# Nanobody design against LP1G.18 from Lysinibacillus

Target, LP1G.18: MILVINEKESAVLALHLAIMRKSYKKLIKRDYKARRDVLMQSYDYLLEMVKEAVESENEVNEVHLDELDREVLCAVLSSYVDKLGEIDLNEEMIEQLQTMKELELRCKELMQCEHETA

Starting nanobody, numbered sequentially along the chain: QVQLQESGGGLVQAGGSLRLSCAVSGSFSSLFIMDWYRQAPGKQRELVASLVLSRYSDYADSVKGRFTITRDNAKNTVYLQMNSLKPEDTAVYYCHAKSFFGLGDDPDDQYWGQGTQVTVSS

Predicted starting complex, target first:
């Protein structure tokens, strides 16, 4: 599965994944020790791939996602969009929220794509 | 704003089955962890089943092999299928959820339902 992101989307996503990393790590620490490493590896893969997209000179980059990566990304985007929608935002953050909403929709559409049968 | 509402509790004879439902209003896709807890009279609330995303489930030893947690993203609902019920399963069952947004504006990233009574008679 492939997430296609442009330079602006890459920059916005990289920034907010970096900001949210501490909160994500705190969430998975409490009760899910056996799976914590896999969940953290998926988040850090997403962050690394998006950072590489920011550092590239390509106008568009492809990020390859497995099923877990897709689930983590969609949950992160949905949670962030919900919380930002509850507060007053300055003009810059309003634009970033709109970018995150578009990414959330794209991620949800990827979850609805046809799957190969096992 | 997320709200959780349990249903499906009731009176059942030992050896019977019951399915609890937890309907979610608000943002279902933001919920990273969905759990069921129970509390019997005079006891502390205990975790019964946990589901991370739609992928990883864990169970208390006392219910393994008898209880199954599932998530239906199309219906914004989490289920607890309870089979081979015992009198010891008698409790109020609570749906519980966590999102992972906790950037200081909301110190609590948890949501609780009101609970549903399950009574298992001999």
């Amino acid at each position: 599965m492939i997430l296609v992101i442009n330079e602006k989307e890459s920059a916005v996503l990289a920034l907010h994944l970096a900001i949210m990393r501490k909160s994500y790590k705190k969430l998975i620490k409490r009760d899910y020790k056996a799976r914590r490493d896999v969940l953290m590896q998926s988040y850090d893969y997403l962050l690394e791939m998006v950072k590489e997209a920011v550092e590239s000179e390509n106008e568009v980059n492809e990020v390859h996602l497995d099923e877990l990566d897709r689930e983590v990304l969609c949950a992160v985007l949905s949670s962030y969009v919900d919380k930002l929608g509850e507060i007053d935002l300055n003009e810059e953050m309003i634009e970033q929220l709109q970018t995150m909403k578009e990414l959330e929709l794209r991620c949800k559409e990827l979850m609805q794509c046809e799957h190969e049968t096992a | 704003q997320v709200q959780l509402q349990e249903s499906g509790g009731g009176l059942v004879q030992a050896g019977g089955s019951l399915r609890l439902s937890c309907a979610v209003s608000g943002s279902f896709s933001s919920l990273f962890i969905m759990d069921w807890y129970r509390q019997a009279p005079g006891k502390q609330r205990e975790l019964v089943a946990s589901l991370v995303l739609s992928r990883y489930s864990d169970y208390a030893d006392s219910v393994k092999g008898r209880f199954t947690i599932t998530r239906d993203n199309a219906k914004n609902t989490v289920y607890l299928q309870m089979n081979s019920l015992k009198p010891e399963d008698t409790a109020v069952y609570y749906c519980h959820a966590k999102s992972f947004f906790g950037l200081g504006d909301d110190p609590d990233d948890q949501y609780w339902g009101q609970g549903t009574q399950v009574t298992v008679s001999s």

All structures and binding changes described here are computer predictions, not laboratory measurements.

1. S30D+S99K+Y111F lowered predicted affinity, so the starting design remained the parent. In the binder's CDR1, S30 had rested against target S78 and S79, while in CDR3, S99 only grazed the target and Y111 made no consistent contact. The variant could not be placed reliably. An aspartate near target D82 may have been repelled, but no change was isolated.

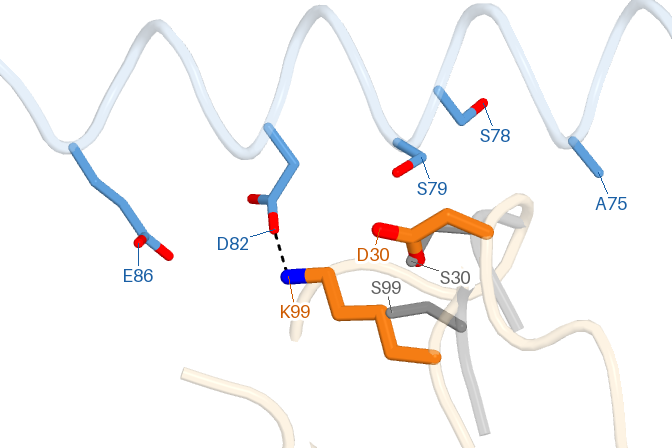
S30D and S99K near target S78, S79 and D82, with old side chains gray, new ones orange and target residues blue. Dashes in these pictures mark polar contacts in a single prediction; the text follows the consensus of the predictions, so the two can differ.

2. With S27H+D35Y+L53K, computed binding went down sharply. Binder S27 and D35 (CDR1) had hydrogen-bonded to target D82 and Y32 respectively, and L53 (CDR2) had lain against target E71. Larger side chains may have disrupted those bonds, though the variant's placement was too uncertain to tell.

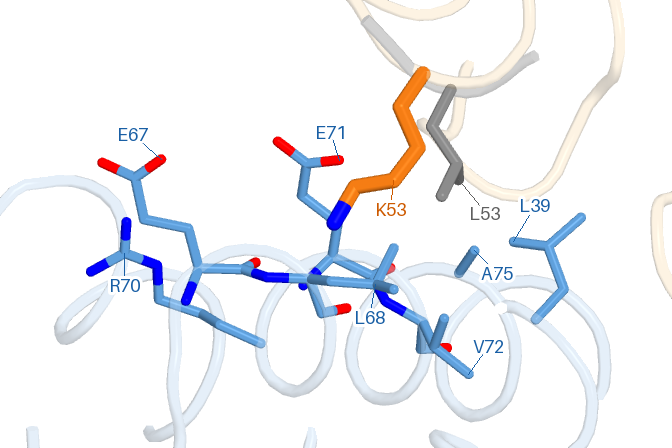
L53K laid onto the parent's pose, near target L39, L68, E71 and V72.

3. F32W+S57T caused a large fall in predicted affinity. Binder F32 (CDR1) had sat in a hydrophobic patch of target Y24, L27, I28, L39 and A75, and S57 (CDR2) had made a backbone hydrogen bond to target R35. No dependable pose emerged. Tryptophan may fit the patch poorly, although S57T could also have contributed.

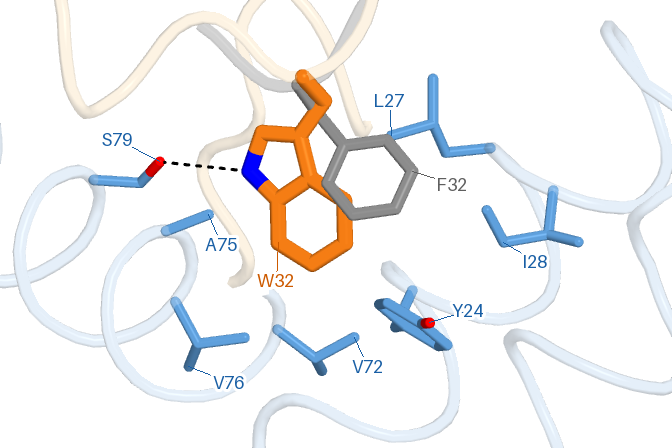
F32W among target Y24, L27, I28 and A75.

4. Computed binding went down for F32L+I33V+D58K. The CDR1 changes shrank side chains that had covered the hydrophobic patch, with I33 touching target L27 and Y32. In CDR2, D58K reversed the charge of target R35's salt-bridge partner. Lost packing and repulsion are both plausible causes, but there was no reliable pose to check.

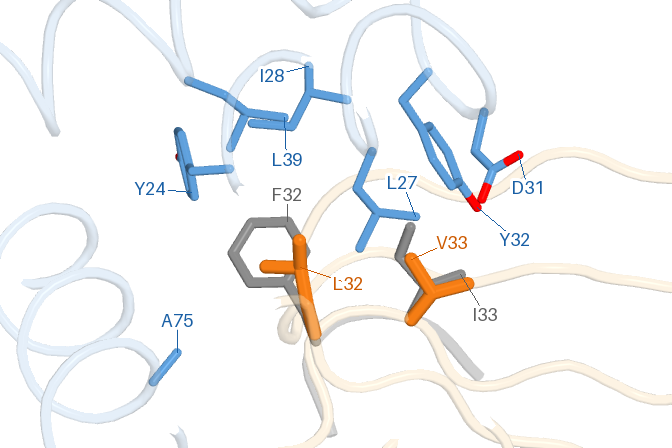
F32L and I33V near target Y24, L27, I28 and Y32.

5. L53F+R55A+Y56L, all in CDR2, lowered predicted affinity greatly and left the pose uncertain. Binder L53 had touched target E71, R55 had formed a salt bridge with E71 while lying against E67 and L68, and Y56 had covered R35 and L39. Removing a positive charge from this acidic stretch was probably costly, though it was not tested alone.

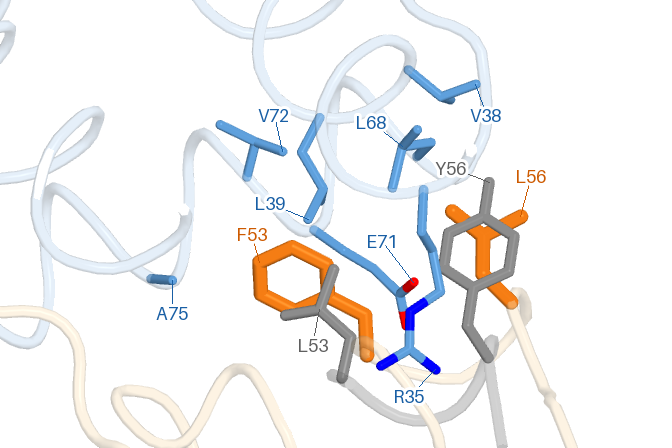
L53F and Y56L near target R35, L39, L68 and E71.

6. P107S raised predicted affinity, and this variant became the parent. Neither proline nor serine at this CDR3 position touched the target consistently, so the contacts do not explain the gain. Replacing a rigid proline may have let the loop settle differently.

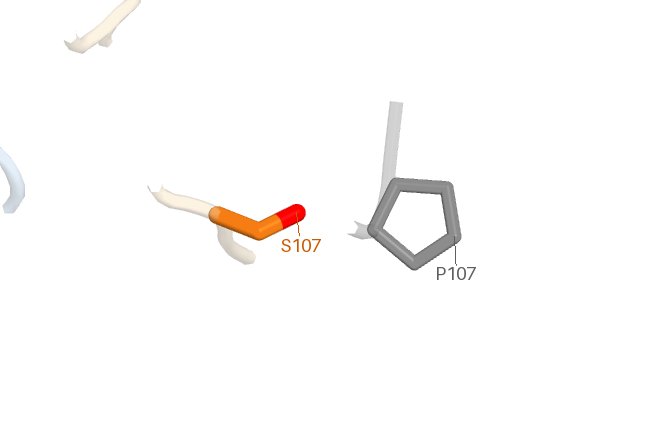
P107S with the old binder laid onto the new pose and no target residue close enough to draw.

7. S30Q+Y56E sent computed binding far down. Binder Q30 kept the serine's contacts with target S78 and S79 and its hydrogen bond to D82, against which it now also packed. E56 touched target R35 and made a backbone hydrogen bond to it, but lacked the tyrosine's contact with L39. Binder S54 gained a hydrogen bond to target E71, while D58 lost its salt bridge with R35. The losses in CDR2 may have outweighed the gains, but S30Q cannot be cleared.

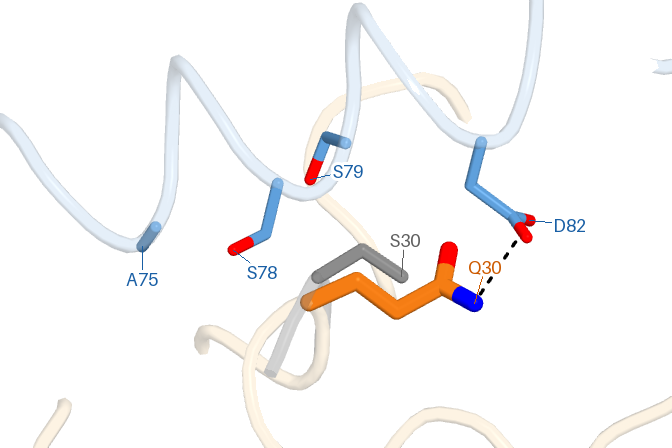
S30Q beside target S78, S79 and D82.

8. Predicted affinity fell with F32L+S50D. Binder F32 had contacted target Y24, L27 and A75, whereas leucine reached only L27. In CDR2, position 50 traded a hydrogen bond to target Y32 for a salt bridge with R35. Both variants containing F32L had fared worse, suggesting that the patch favors phenylalanine's broad ring.

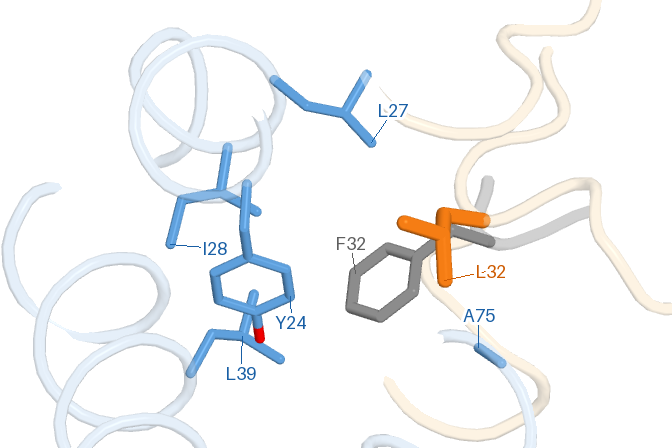
F32L near target Y24, L27 and A75.

9. L53K alone made computed binding drop steeply. The leucine had lain against target E71, and the lysine variant had no trustworthy pose. A nearby glutamate might seem to invite a positive charge, but target L39, L68 and V72 also surround this spot, so it may be too hydrophobic for one.

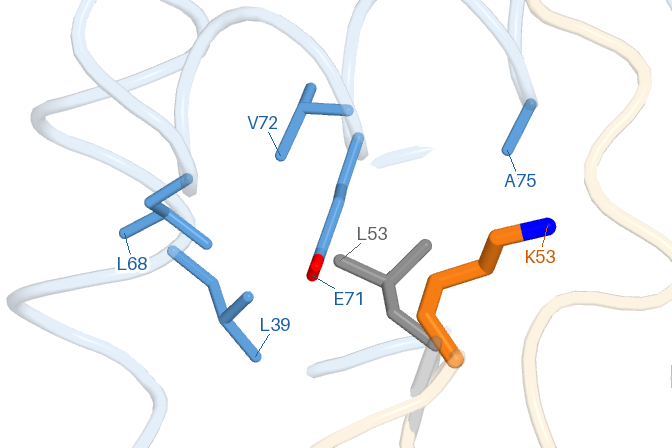
L53K laid onto the parent's pose, near target L39, L68, E71 and V72.

10. S29V+D35T, both in CDR1, brought a large fall in predicted affinity. Binder S29 had hydrogen-bonded to target S78, and D35 to target Y32. Valine has no hydroxyl, and threonine may not reach the tyrosine as aspartate did. With the pose unresolved, neither change could be singled out.

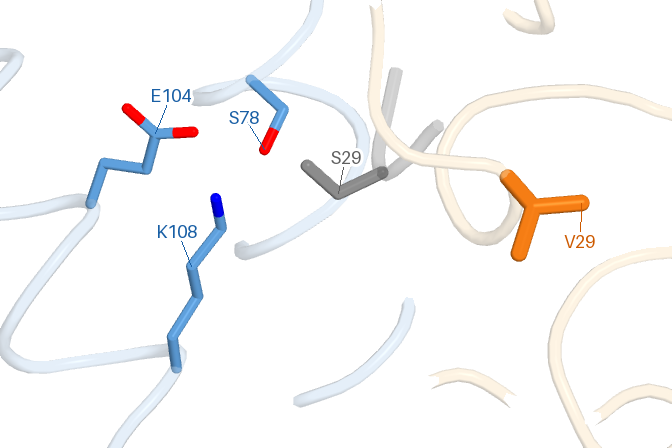
S29V laid onto the parent's pose, near target S78, E104 and K108.

11. For L53G, computed binding went down a long way, and the binder could not be positioned with confidence. Glycine removed the side chain that had rested on target E71 and probably loosened CDR2. Together with L53K, this suggested that the site needs nonpolar bulk of about leucine's size.

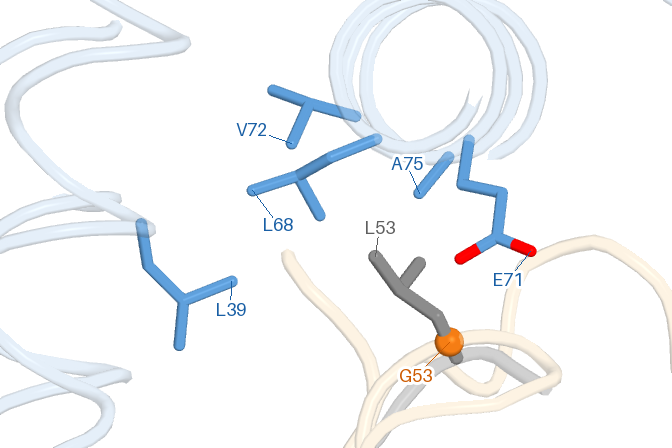
L53G near target L39, L68, E71 and V72.

12. S30V+S57D+D109E lowered predicted affinity. Binder V30 touched target S79 and D82 but lost the serine's contact with S78 and its hydrogen bond to D82. Position 57 went from brushing target R35 to no lasting contact, and binder R55 came away from target E67. In CDR3, E109 preserved the aspartate's salt bridge with target K83. The missing hydroxyl at 30 is one possible cause.

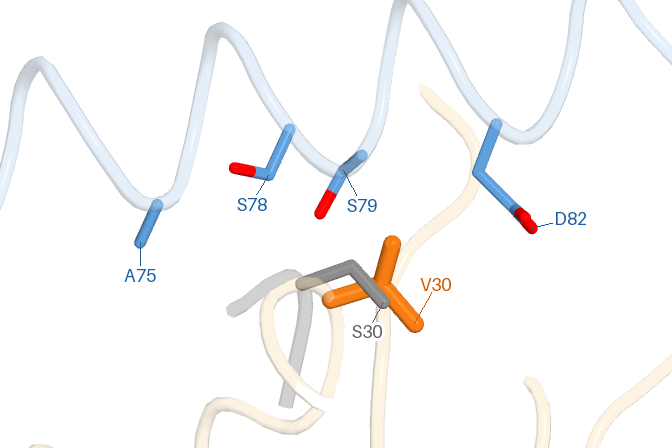
S30V beside target S78, S79 and D82.

13. Computed binding went up with S99T+F101N, both in CDR3, and the variant became the parent. Where S99 had only skimmed the target, T99 hydrogen-bonded to target S79. N101 kept a backbone hydrogen bond to target S23 but gave up the phenylalanine's packing against Y80 and K83. Binder D106 gained a backbone hydrogen bond to target K26, while D58 moved near the like-charged target D31. The new bonds may have outweighed these costs, with the credit belonging to the pair.

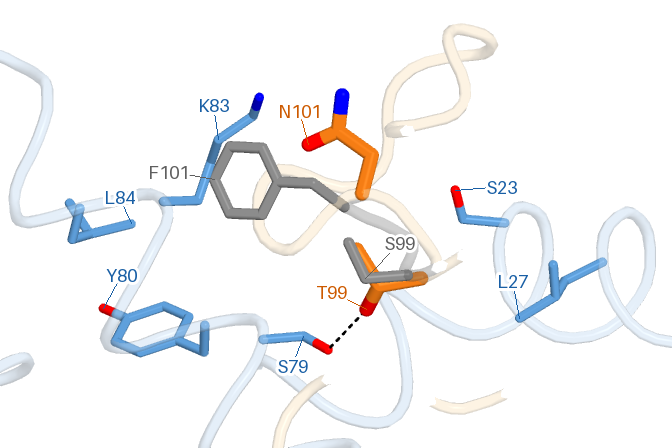
S99T and F101N near target S23, S79, Y80 and K83.

14. S30Q+L53H produced a steep fall in predicted affinity. Binder Q30 kept the hydrogen bond to target D82 but lost touch with S79. H53 retained the leucine's contact with target E71, reached L39 and V72, and hydrogen-bonded to Y24. Elsewhere, binder F32 left target I28 and N101 lost its bond to S23. The polar ring may have disturbed the neighboring packing, although S30Q had also been part of the large fall in variant 7.

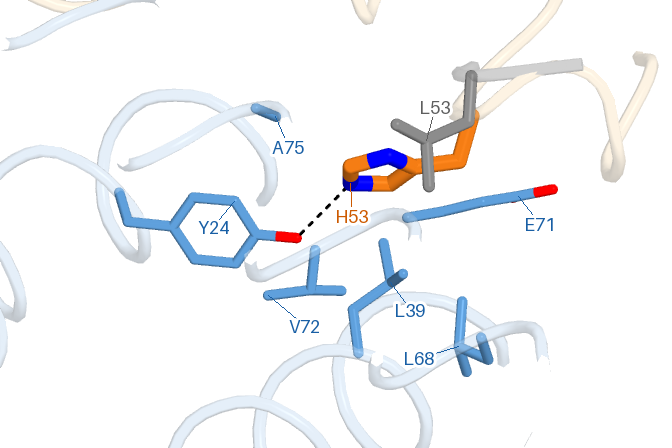
L53H among target Y24, L39, E71 and V72.

15. Predicted affinity rose with S29F+I33G+G102A, which became the parent. In CDR1, S29 had by then been hydrogen-bonding to target K108, whereas F29 lay against C74, K108, M111 and Q112. G33 gave up the isoleucine's packing on target L27 and R30 and made a backbone hydrogen bond to Y32. In CDR3, A102 turned glycine's glancing contacts into packing on target M20, S79 and Y80, plus a backbone hydrogen bond to S79. The pose shifted: binder Q1 bonded to target D82, and F32 and V52 met target Y32, while F32 left A75 and K98 left L27. Added nonpolar contact and a closer backbone fit probably helped, but the changes were only tested together.

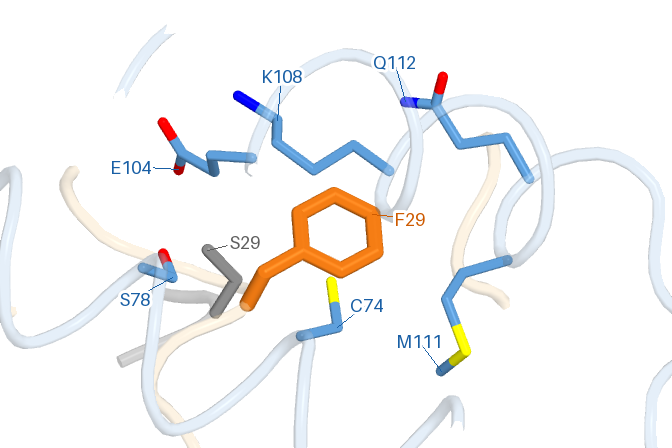
S29F near target C74, K108, M111 and Q112.

16. G33R+L103E drove computed binding sharply down. Binder R33 formed a salt bridge with target D31, but it lost the glycine's backbone bond to Y32 and sat close to the positive target R30 and R35. In CDR3, L103 had packed against target K83, whereas E103 merely brushed S23. Binder F32 also lost target Y32, and hydrogen bonding to target D82 passed from Q1 to S27 and S30. Repulsion and lost packing probably outweighed the new salt bridge.

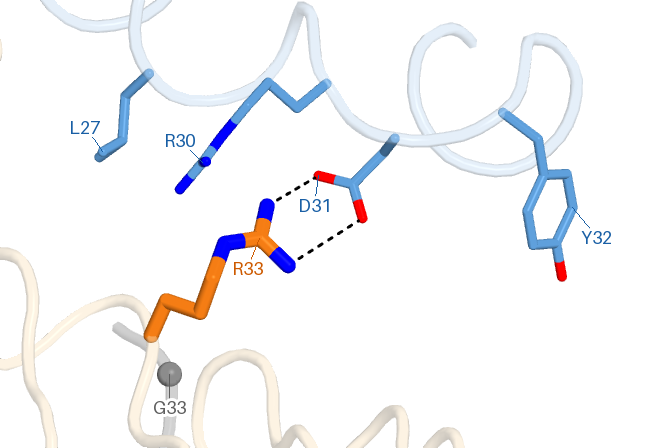
G33R near target R30, D31 and Y32.

17. D109Q lowered predicted affinity, and the parent was kept. Binder D109, in CDR3, had formed a salt bridge with target R30 in the parent's pose, while the neutral glutamine only grazed target K83. Since this was the sole change, the negative charge probably mattered.

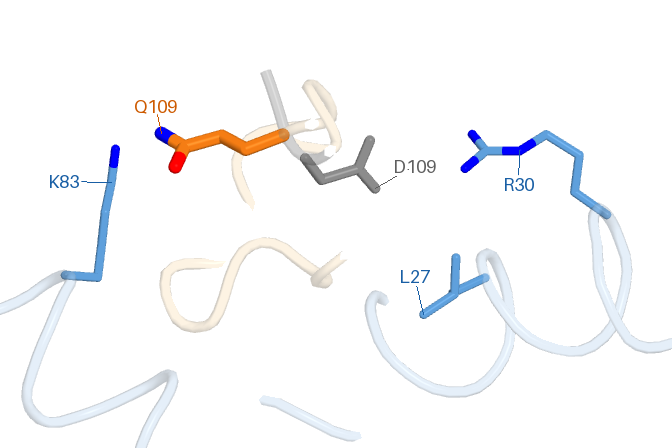
D109Q near target L27, R30 and K83.

The best design was variant 15, carrying S29F+I33G+S99T+F101N+G102A+P107S. Its computed binding was far above that of the start, and its interface was predicted with confidence.

Final nanobody: QVQLQESGGGLVQAGGSLRLSCAVSGSFFSLFGMDWYRQAPGKQRELVASLVLSRYSDYADSVKGRFTITRDNAKNTVYLQMNSLKPEDTAVYYCHAKTFNALGDDSDDQYWGQGTQVTVSS

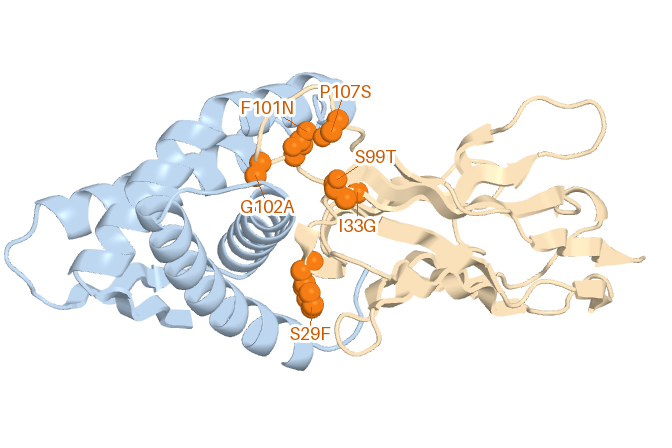
The whole final complex, with the target pale blue, the binder pale orange and side chains that differ from the start as orange spheres.

The predictions favor a binder that covers this target's helices with aromatic side chains. Binder F32 lay on target Y24, L27, I28, Y32 and L39, and F29 reached the patch around C74 and M111. F100, which was never varied, spanned M20, Y24, L27 and V76. Leucine was preferred at binder position 53, against target E71. The best design also had small residues where its backbone bonded to the target, with G33 at target Y32 and A102 at target S79, and it kept serine at 30 beside target S78 and S79.

Around this core, the predictions favor matched charges: binder R55 with target E67, D58 with R35, K98 with D31, and D109 with R30. Only the last was tested by a single change. The clearest things to avoid are lysine or glycine at 53 and the loss of the acid at 109. Evidence from combined changes also argues against leucine or tryptophan at 32, arginine at 33, and replacing S30 or Y56.